Target, a TfoX N-terminal domain-containing protein from the Terrabacteria group: MPVKPELREQVEAAIMSRGEVTPRNMMGTTAYMVRGRMFAFWVADGLVAKLSDRARQEFLDRKLGALFQGPQGRGFGEWTRLHLEKQDDLPAVLEGAKHAYEYVRGSAEGAPRSKAKRKGRRK

Starting binder, a nanobody (VHH): EVQLVESGGGLVQPGGSLRLSCAASGRGFSEYSVGWFRQAPGKGRELVASIFSVDGIIYYPDSVEGRFTISRDNAKRMVYLQMNSLRAEDTAVYYCAAERWDNSDRKERYWGQGTQVTVSS

Folding the sequences together gives this model.
């Protein structure tokens, strides 16, 4: 089932309330970036979020998410699909989105930033 | 700027397979996300497969997952769509797309001309 607009809006509001988040339309879906790196994006039935190996395993064990990127995809071990069909799904999706933001933002802190070239550099 | 040319469409029976190809020209192909969209008569274009450039993430909607496979070859500047177990509902014009956000935070998107896929008895 496609994500209901009111549930999507609540998740997006929480995502956008954090610092340094840039939403981008990519291939017809909204992806969320922090420090130039994607941490989540929408699919038809939920939010796909980049989780640490530990968090991903916890979400899978609790049956709060499913593996993303089938056998052909890359990034398989870190991307998790968080189902969002009903109100009761929101806490897990919000937790996953928060973890993905913190995980990706924290991973980017130790690397050189090209934000000026991607955001404000003309040419 | 990127130019895209699709090929490989045609007529096929239900349950059959087709492989679409998309040849890209222009600078910086590896920096673009790539994807396949389709448009059936009277409908808008819908995504059927994508590879995001940032992390190489591959995405399929449920309607084609397990049946379609997207791939790319950056050295040859090619994008492919292997379509298996085709159904009548897959009948559409299929378009290759390439997309990126440039250094001035502007979205660039390019389309091919489309290739017809018809699944019919």
């Amino acid at each position: 089932m496609p994500v209901k607009p009111e549930l999507r809006e609540q998740v997006e509001a929480a995502i956008m309330s954090r610092g340094e988040v840039t939403p981008r339309n990519m291939m017809g879906t909204t992806a969320y970036m922090v420090r130039g790196r994607m941490f989540a994006f929408w699919v038809a039935d939920g939010l796909v979020a980049k989780l640490s190996d530990r968090a991903r395993q916890e979400f899978l064990d609790r049956k709060l998410g499913a593996l993303f990127q089938g056998p052909q995809g890359r990034g398989f071990g870190e991307w998790t699909r968080l189902h969002l069909e009903k109100q009761d799904d929101l806490p897990a999706v919000l937790e996953g989105a928060k973890h993905a933001y913190e995980y990706v933002r924290g991973s980017a802190e130790g690397a050189p930033r090209s934000k000026a070239k991607r955001k404000g550099r003309r040419k | 700027e990127v130019q895209l040319v699709e090929s490989g469409g045609g007529l096929v029976q239900p349950g059959g397979s087709l492989r679409l190809s998309c040849a890209a020209s222009g600078r910086g192909f590896s920096e673009y996300s790539v994807g396949w969209f389709r448009q059936a008569p009277g409908k808008g274009r819908e995504l059927v497969a994508s590879i995001f450039s940032v992390d190489g993430i591959i995405y399929y909607p449920d309607s084609v997952e397990g049946r379609f496979t997207i791939s790319r070859d950056n050295a040859k500047r090619m994008v492919y769509l292997q379509m298996n177990s085709l159904r009548a509902e897959d009948t559409a014009v299929y378009y290759c797309a390439a997309e990126r956000w440039d250094n001035s935070d502007r979205k660039e998107r390019y389309w091919g001309q489309g290739t017809q896929v018809t699944v019919s008895s």

The site is built mostly from strands. It includes target R24 and N25, an adjoining stretch from M26 to T29 with M27 and G28 in a loop, and the hydrophobic side chains M38, F41, V43, F68 and W79. Initially, binder F37, S50, F52 and E99 gather around target M27, CDR2 covers the hydrophobic patch, and CDR3 meets target R24 and N25. Numbering runs sequentially along each chain and follows no antibody scheme. All structures and outcomes here are computed predictions, untested by experiment.

## Design 1: V54→P/I58→M

Following V54→P/I58→M, the complex shows improved predicted binding. Both swaps lie in CDR2. Binder V54 rests against target M33, whereas P54 has no lasting target contact. Binder I58 only grazes target F68 and Q69, but the longer, flexible M58 packs against target F76. That packing may help, as may stiffening of the loop by proline, though the two cannot be separated. Both swaps are carried forward.

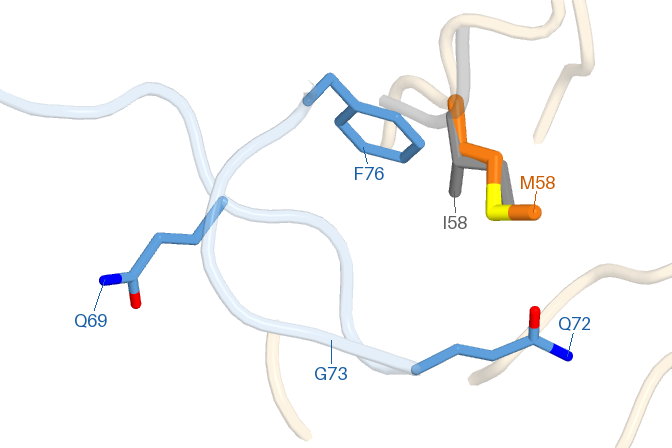
I58→M near target Q69, Q72, G73 and F76, with the old side chain gray, the new one orange and target residues blue. These views use one predicted model apiece and draw its polar contacts as dashes; a bond that most other predictions lack is treated as absent in the text.

## Design 2: S33→Y

The thing to know about S33→Y is that it weakens the modelled interaction. In CDR1, the small serine brushes target M26 and M27, and tyrosine packs against both. However, binder I57 loses its contact with target F76, suggesting that the ring fits only at the expense of CDR2 packing. S33 stays.

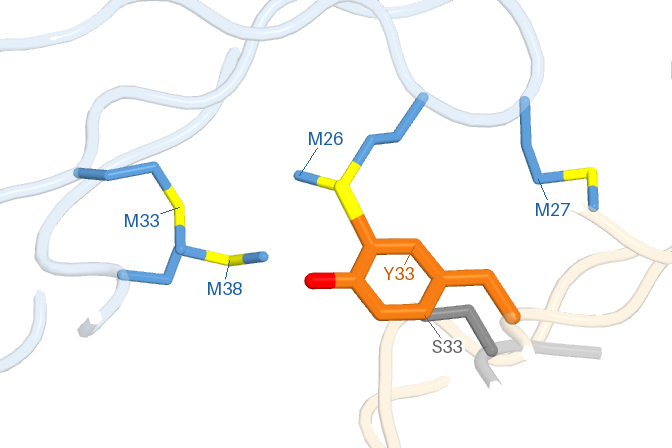
S33→Y beside target M26, M27, M33 and M38.

## Design 3: F52→W/D105→N

Benchmarked against the best design so far, F52→W/D105→N ranks higher for predicted binding. In CDR2, W52 keeps the contacts of phenylalanine with target M26, M38 and F41, adds T29, and trades packing against M27 for a hydrogen bond to its backbone. An indole offers both a broad nonpolar face and a hydrogen-bond donor, which plausibly suits this spot. In CDR3, N105 replaces a salt bridge to target R24 with a hydrogen bond.

Elsewhere, binder D55 and Y59 gain contacts with target M38 and T29, respectively, and binder K107 shifts its hydrogen bond to the backbone of target N25. Binder W101 loses its bond to that backbone, and binder E65 its salt bridge to target R81. Neither swap can be credited alone, and both are kept.

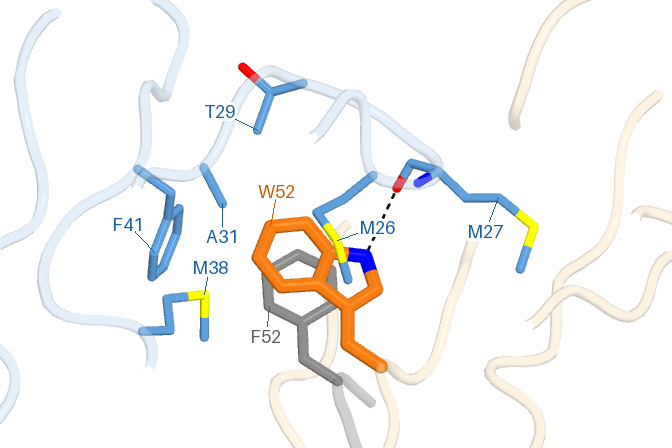
F52→W among target M26, M27, T29, M38 and F41.

## Design 4: Y59→F

Following Y59→F, the complex shows improved computed binding. Removing the hydroxyl from this CDR2 residue costs a hydrogen bond to the backbone of target G28. The ring also leaves target V43 but stays against G28 and T29, while binder W52 gains packing against target M27. A better fit around the target loop may outweigh the lost bond. F59 is carried forward.

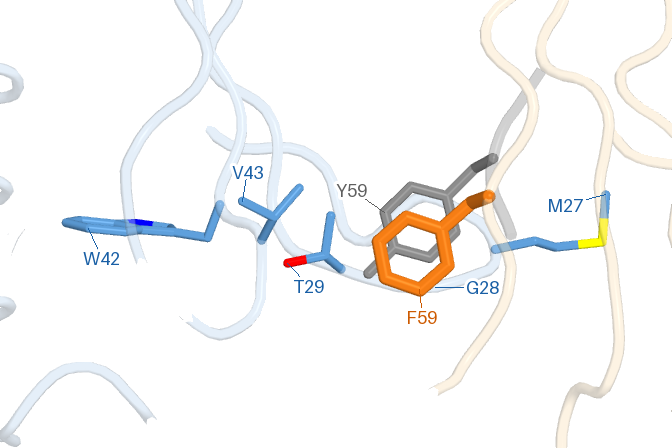
Y59→F with target M27, G28, T29 and V43.

## Design 5: V34→A/S53→E

The point about V34→A/S53→E is that it leaves the predicted interaction about the same. Binder position 34, in CDR1, skims target M27 with either side chain. In CDR2, S53 has no stable partner, while E53 forms a salt bridge with target R74. The cost of removing water from the charges may offset their attraction. Neither swap is kept.

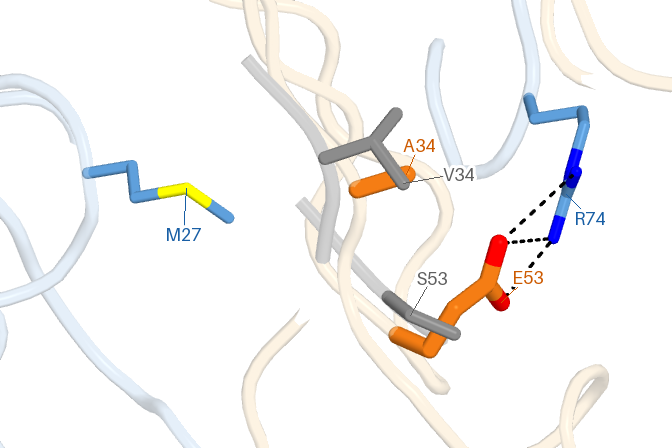
V34→A/S53→E with target M27 and R74.

## Design 6: I57→V/N105→Y

Against the best design so far, I57→V/N105→Y ranks lower for predicted binding. Although one carbon shorter than isoleucine, V57 in CDR2 still meets target F41, F68 and W79. In CDR3, Y105 loses the hydrogen bond to target R24 and hardly reaches that residue. This is the more visible loss, but either swap could contribute. Both are dropped.

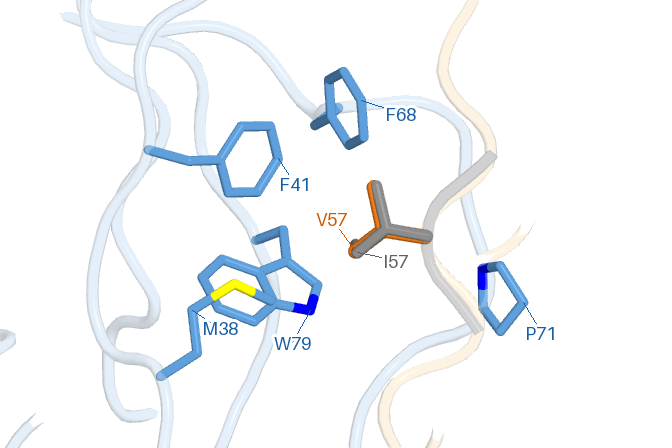
I57→V against target M38, F41, F68 and W79.

## Design 7: N105→Y

Following N105→Y alone, the complex shows impaired modelled binding. The hydrogen bond to target R24 disappears, and tyrosine finds no steady contact in its place. This swap is therefore enough to cause a decline, probably because the compact amide meets the arginine in a way the long ring cannot. N105 stays.

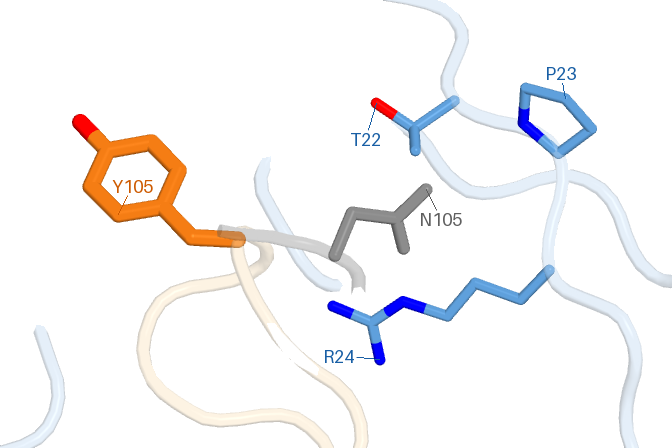
N105→Y near target T22, P23 and R24.

## Design 8: S33→V/D55→K

The thing to know about S33→V/D55→K is that it greatly weakens the predicted interaction. In CDR1, V33 presses against target M26 and M27, which serine only brushes. In CDR2, the contact of D55 with target M38 gives way to one between K55 and target F76. Binder W52 loses both its packing and its hydrogen bond to target M27, and binder K107 its bond to the target N25 backbone. As with tyrosine, added bulk at binder position 33 may displace other contacts, although the charge reversal could also be responsible. Both swaps are discarded.

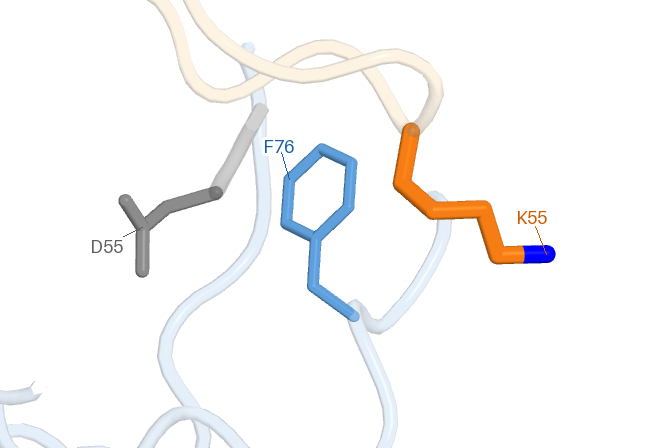
D55→K with target F76, the old binder laid onto the new pose.

## Design 9: F59→N/R109→W

Compared with the best design so far, F59→N/R109→W ranks far lower for computed binding. Beforehand, binder F59 lies against target G28 and T29, and R109 in CDR3 grazes target M27. The variant cannot be placed reliably on the target, so no new contacts explain the result. Loss of the ring at 59 and added bulk at 109 are both possible causes. Neither swap is kept.

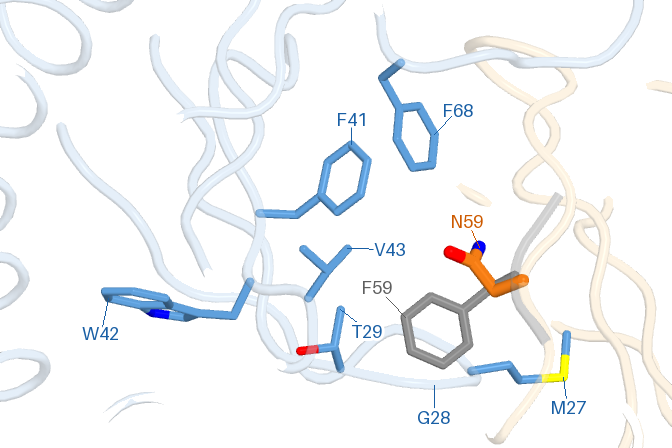
F59→N laid onto the earlier design's pose, near target G28, T29, F41 and V43.

## Design 10: G35→L

Following G35→L, predicted binding is severely impaired. This CDR1 glycine lightly touches target M27, and with leucine the binder has no dependable docking position. The absence of a side chain probably leaves room for the methionine that leucine would fill. G35 stays.

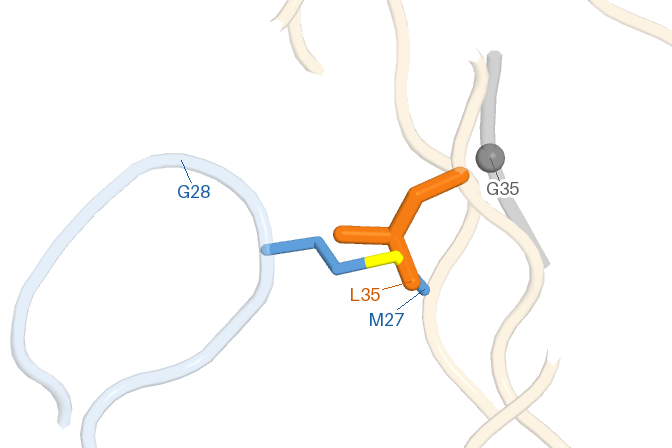
G35→L laid onto the earlier design's pose, beside target M27 and G28.

## Design 11: G56→E

The main point about G56→E is that it leaves the modelled interaction essentially unchanged. This CDR2 glycine has no persistent target contact, and glutamate adds a salt bridge to target R74. As with binder E53, pairing with this loop arginine brings no evident gain, perhaps because water competes for both charges. The swap is not kept.

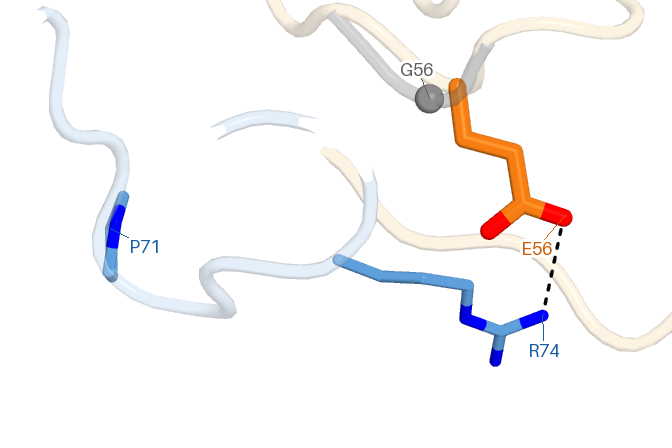
G56→E near target P71 and R74.

## Design 12: S50→R/F59→I

Benchmarked against the best design so far, S50→R/F59→I ranks far lower for predicted binding. In CDR2, S50 nestles against target M27 and hydrogen-bonds to its backbone, while F59 covers target G28 and T29. The variant docks differently, with R50 just reaching target E9 and I59 lying against target P2 and P5. Arginine is plausibly too large for the space beside M27, though its effect is not isolated. Both swaps are dropped.

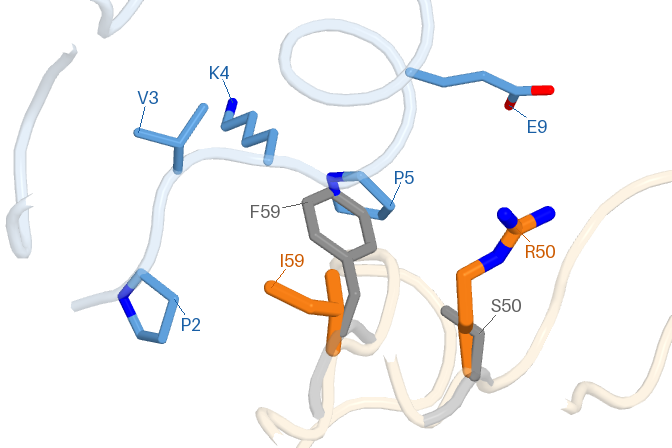
S50→R/F59→I with target P2, P5 and E9, the old binder laid onto the new pose.

## Design 13: I57→P/F59→W

Following I57→P/F59→W, the complex shows strongly impaired computed binding. P57 retains the contacts with target F41, F68 and W79, but W59 leaves target G28 and T29 for F68. Binder S50 and W52 both lose their hydrogen bonds to the target M27 backbone, and binder D55 parts from target M38. An added hydrogen bond from binder K107 to target N25 does not compensate. Proline's constrained backbone, the larger ring or both may unseat CDR2. Neither is kept.

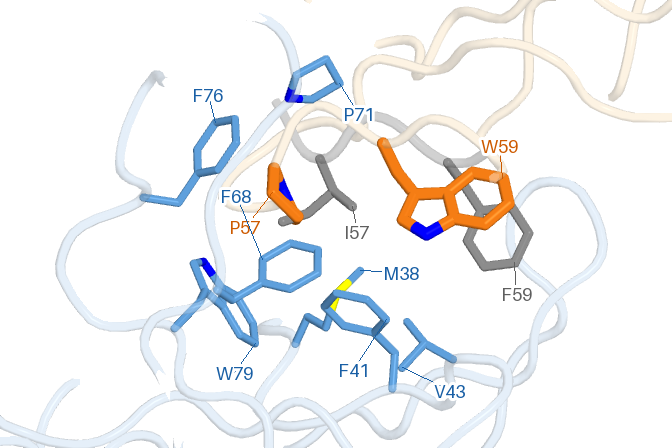
I57→P/F59→W among target M38, F41, F68 and W79.

## Design 14: V34→I/G35→L

The thing to know about V34→I/G35→L is that it sharply weakens the predicted interaction. Both original CDR1 residues skim target M27, and the variant has no reliable bound arrangement. G35→L does the same alone, so the leucine probably suffices, and I34 offers no rescue. Both swaps are discarded.

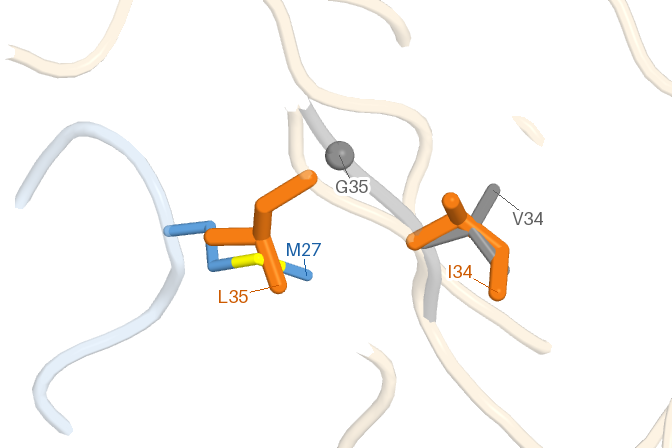
V34→I/G35→L laid onto the earlier design's pose, beside target M27.

## Design 15: S50→W/W101→E

Set against the best design so far, S50→W/W101→E ranks far lower for modelled binding. The swaps remove the serine that bonds to the target M27 backbone and the CDR3 ring that lies on target R24 and N25. No trustworthy placement emerges. Crowding at binder position 50 would fit the arginine result too, but losing the broad face of W101 may also matter. Neither swap is kept.

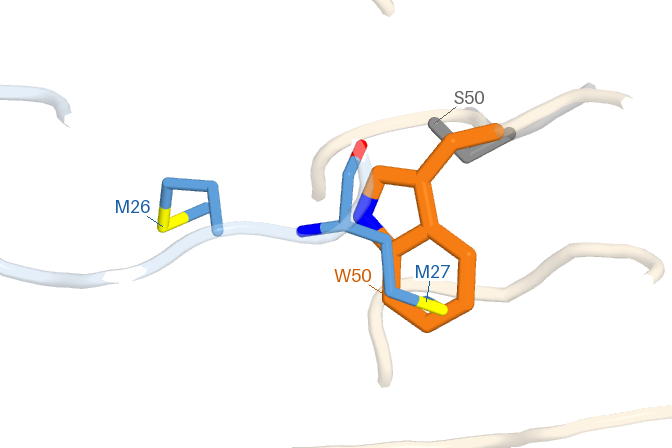
S50→W laid onto the earlier design's pose, next to target M26 and M27.

## Design 16: W52→F/I57→V

Following W52→F/I57→V, the complex shows impaired predicted binding. F52 still packs against target M26, M27, M38 and F41, but lacks the T29 contact and the hydrogen bond to the M27 backbone. V57 keeps the partners of isoleucine, and binder F59 gains target V43. The result is consistent with a useful role for the indole, although a cost from valine cannot be excluded. Both swaps are dropped.

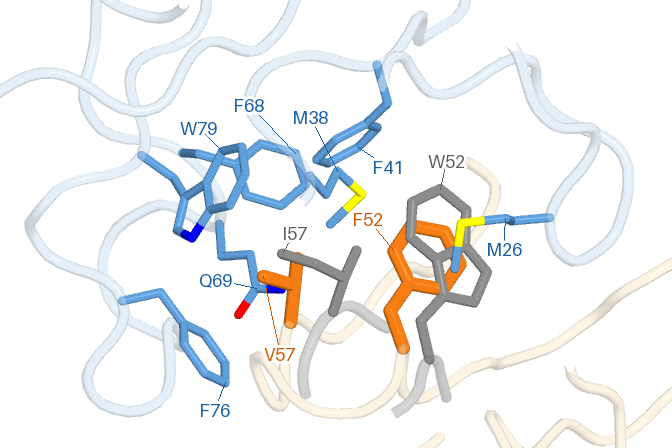
W52→F/I57→V with target M26, M38, F41, F68 and W79.

## The resulting binder

The best design overall is design 4, which carries F52→W/V54→P/I58→M/Y59→F/D105→N. Its predicted binding is far better than that of the starting nanobody, and its interface is modelled with confidence.

Final sequence: EVQLVESGGGLVQPGGSLRLSCAASGRGFSEYSVGWFRQAPGKGRELVASIWSPDGIMFYPDSVEGRFTISRDNAKRMVYLQMNSLRAEDTAVYYCAAERWDNSNRKERYWGQGTQVTVSS

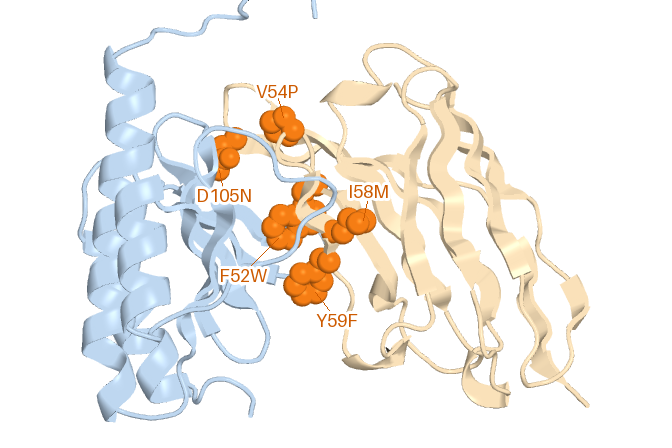
The whole final complex, with the target pale blue, the binder pale orange and side chains that differ from the start as orange spheres.

The predictions favor a binder that encloses target M27 without crowding it. Binder framework residues F37 and L47 pack against this methionine, while S50, W52 and E99 both touch it and hydrogen-bond to its backbone. In CDR2, they favor tryptophan at 52 reaching target M38 and F41, isoleucine at 57 against target F41, F68 and W79, and phenylalanine at 59 over target G28 and T29, with D55 resting on target M38. Binder P54 and M58 are favored as a pair, though neither holds a steady contact in the final complex. In CDR3, W101, K107 and a compact polar residue at 105 engage target R24 and N25.

The clearest things to avoid are leucine at binder position 35 and tyrosine at 33 or 105. Large residues at 50, lysine at 55, proline at 57 and asparagine, isoleucine or tryptophan at 59 also fare poorly, though they appear only in paired swaps. Salt bridges to target R74 bring no expected benefit, so the predictions put the fit around the target M27 loop first.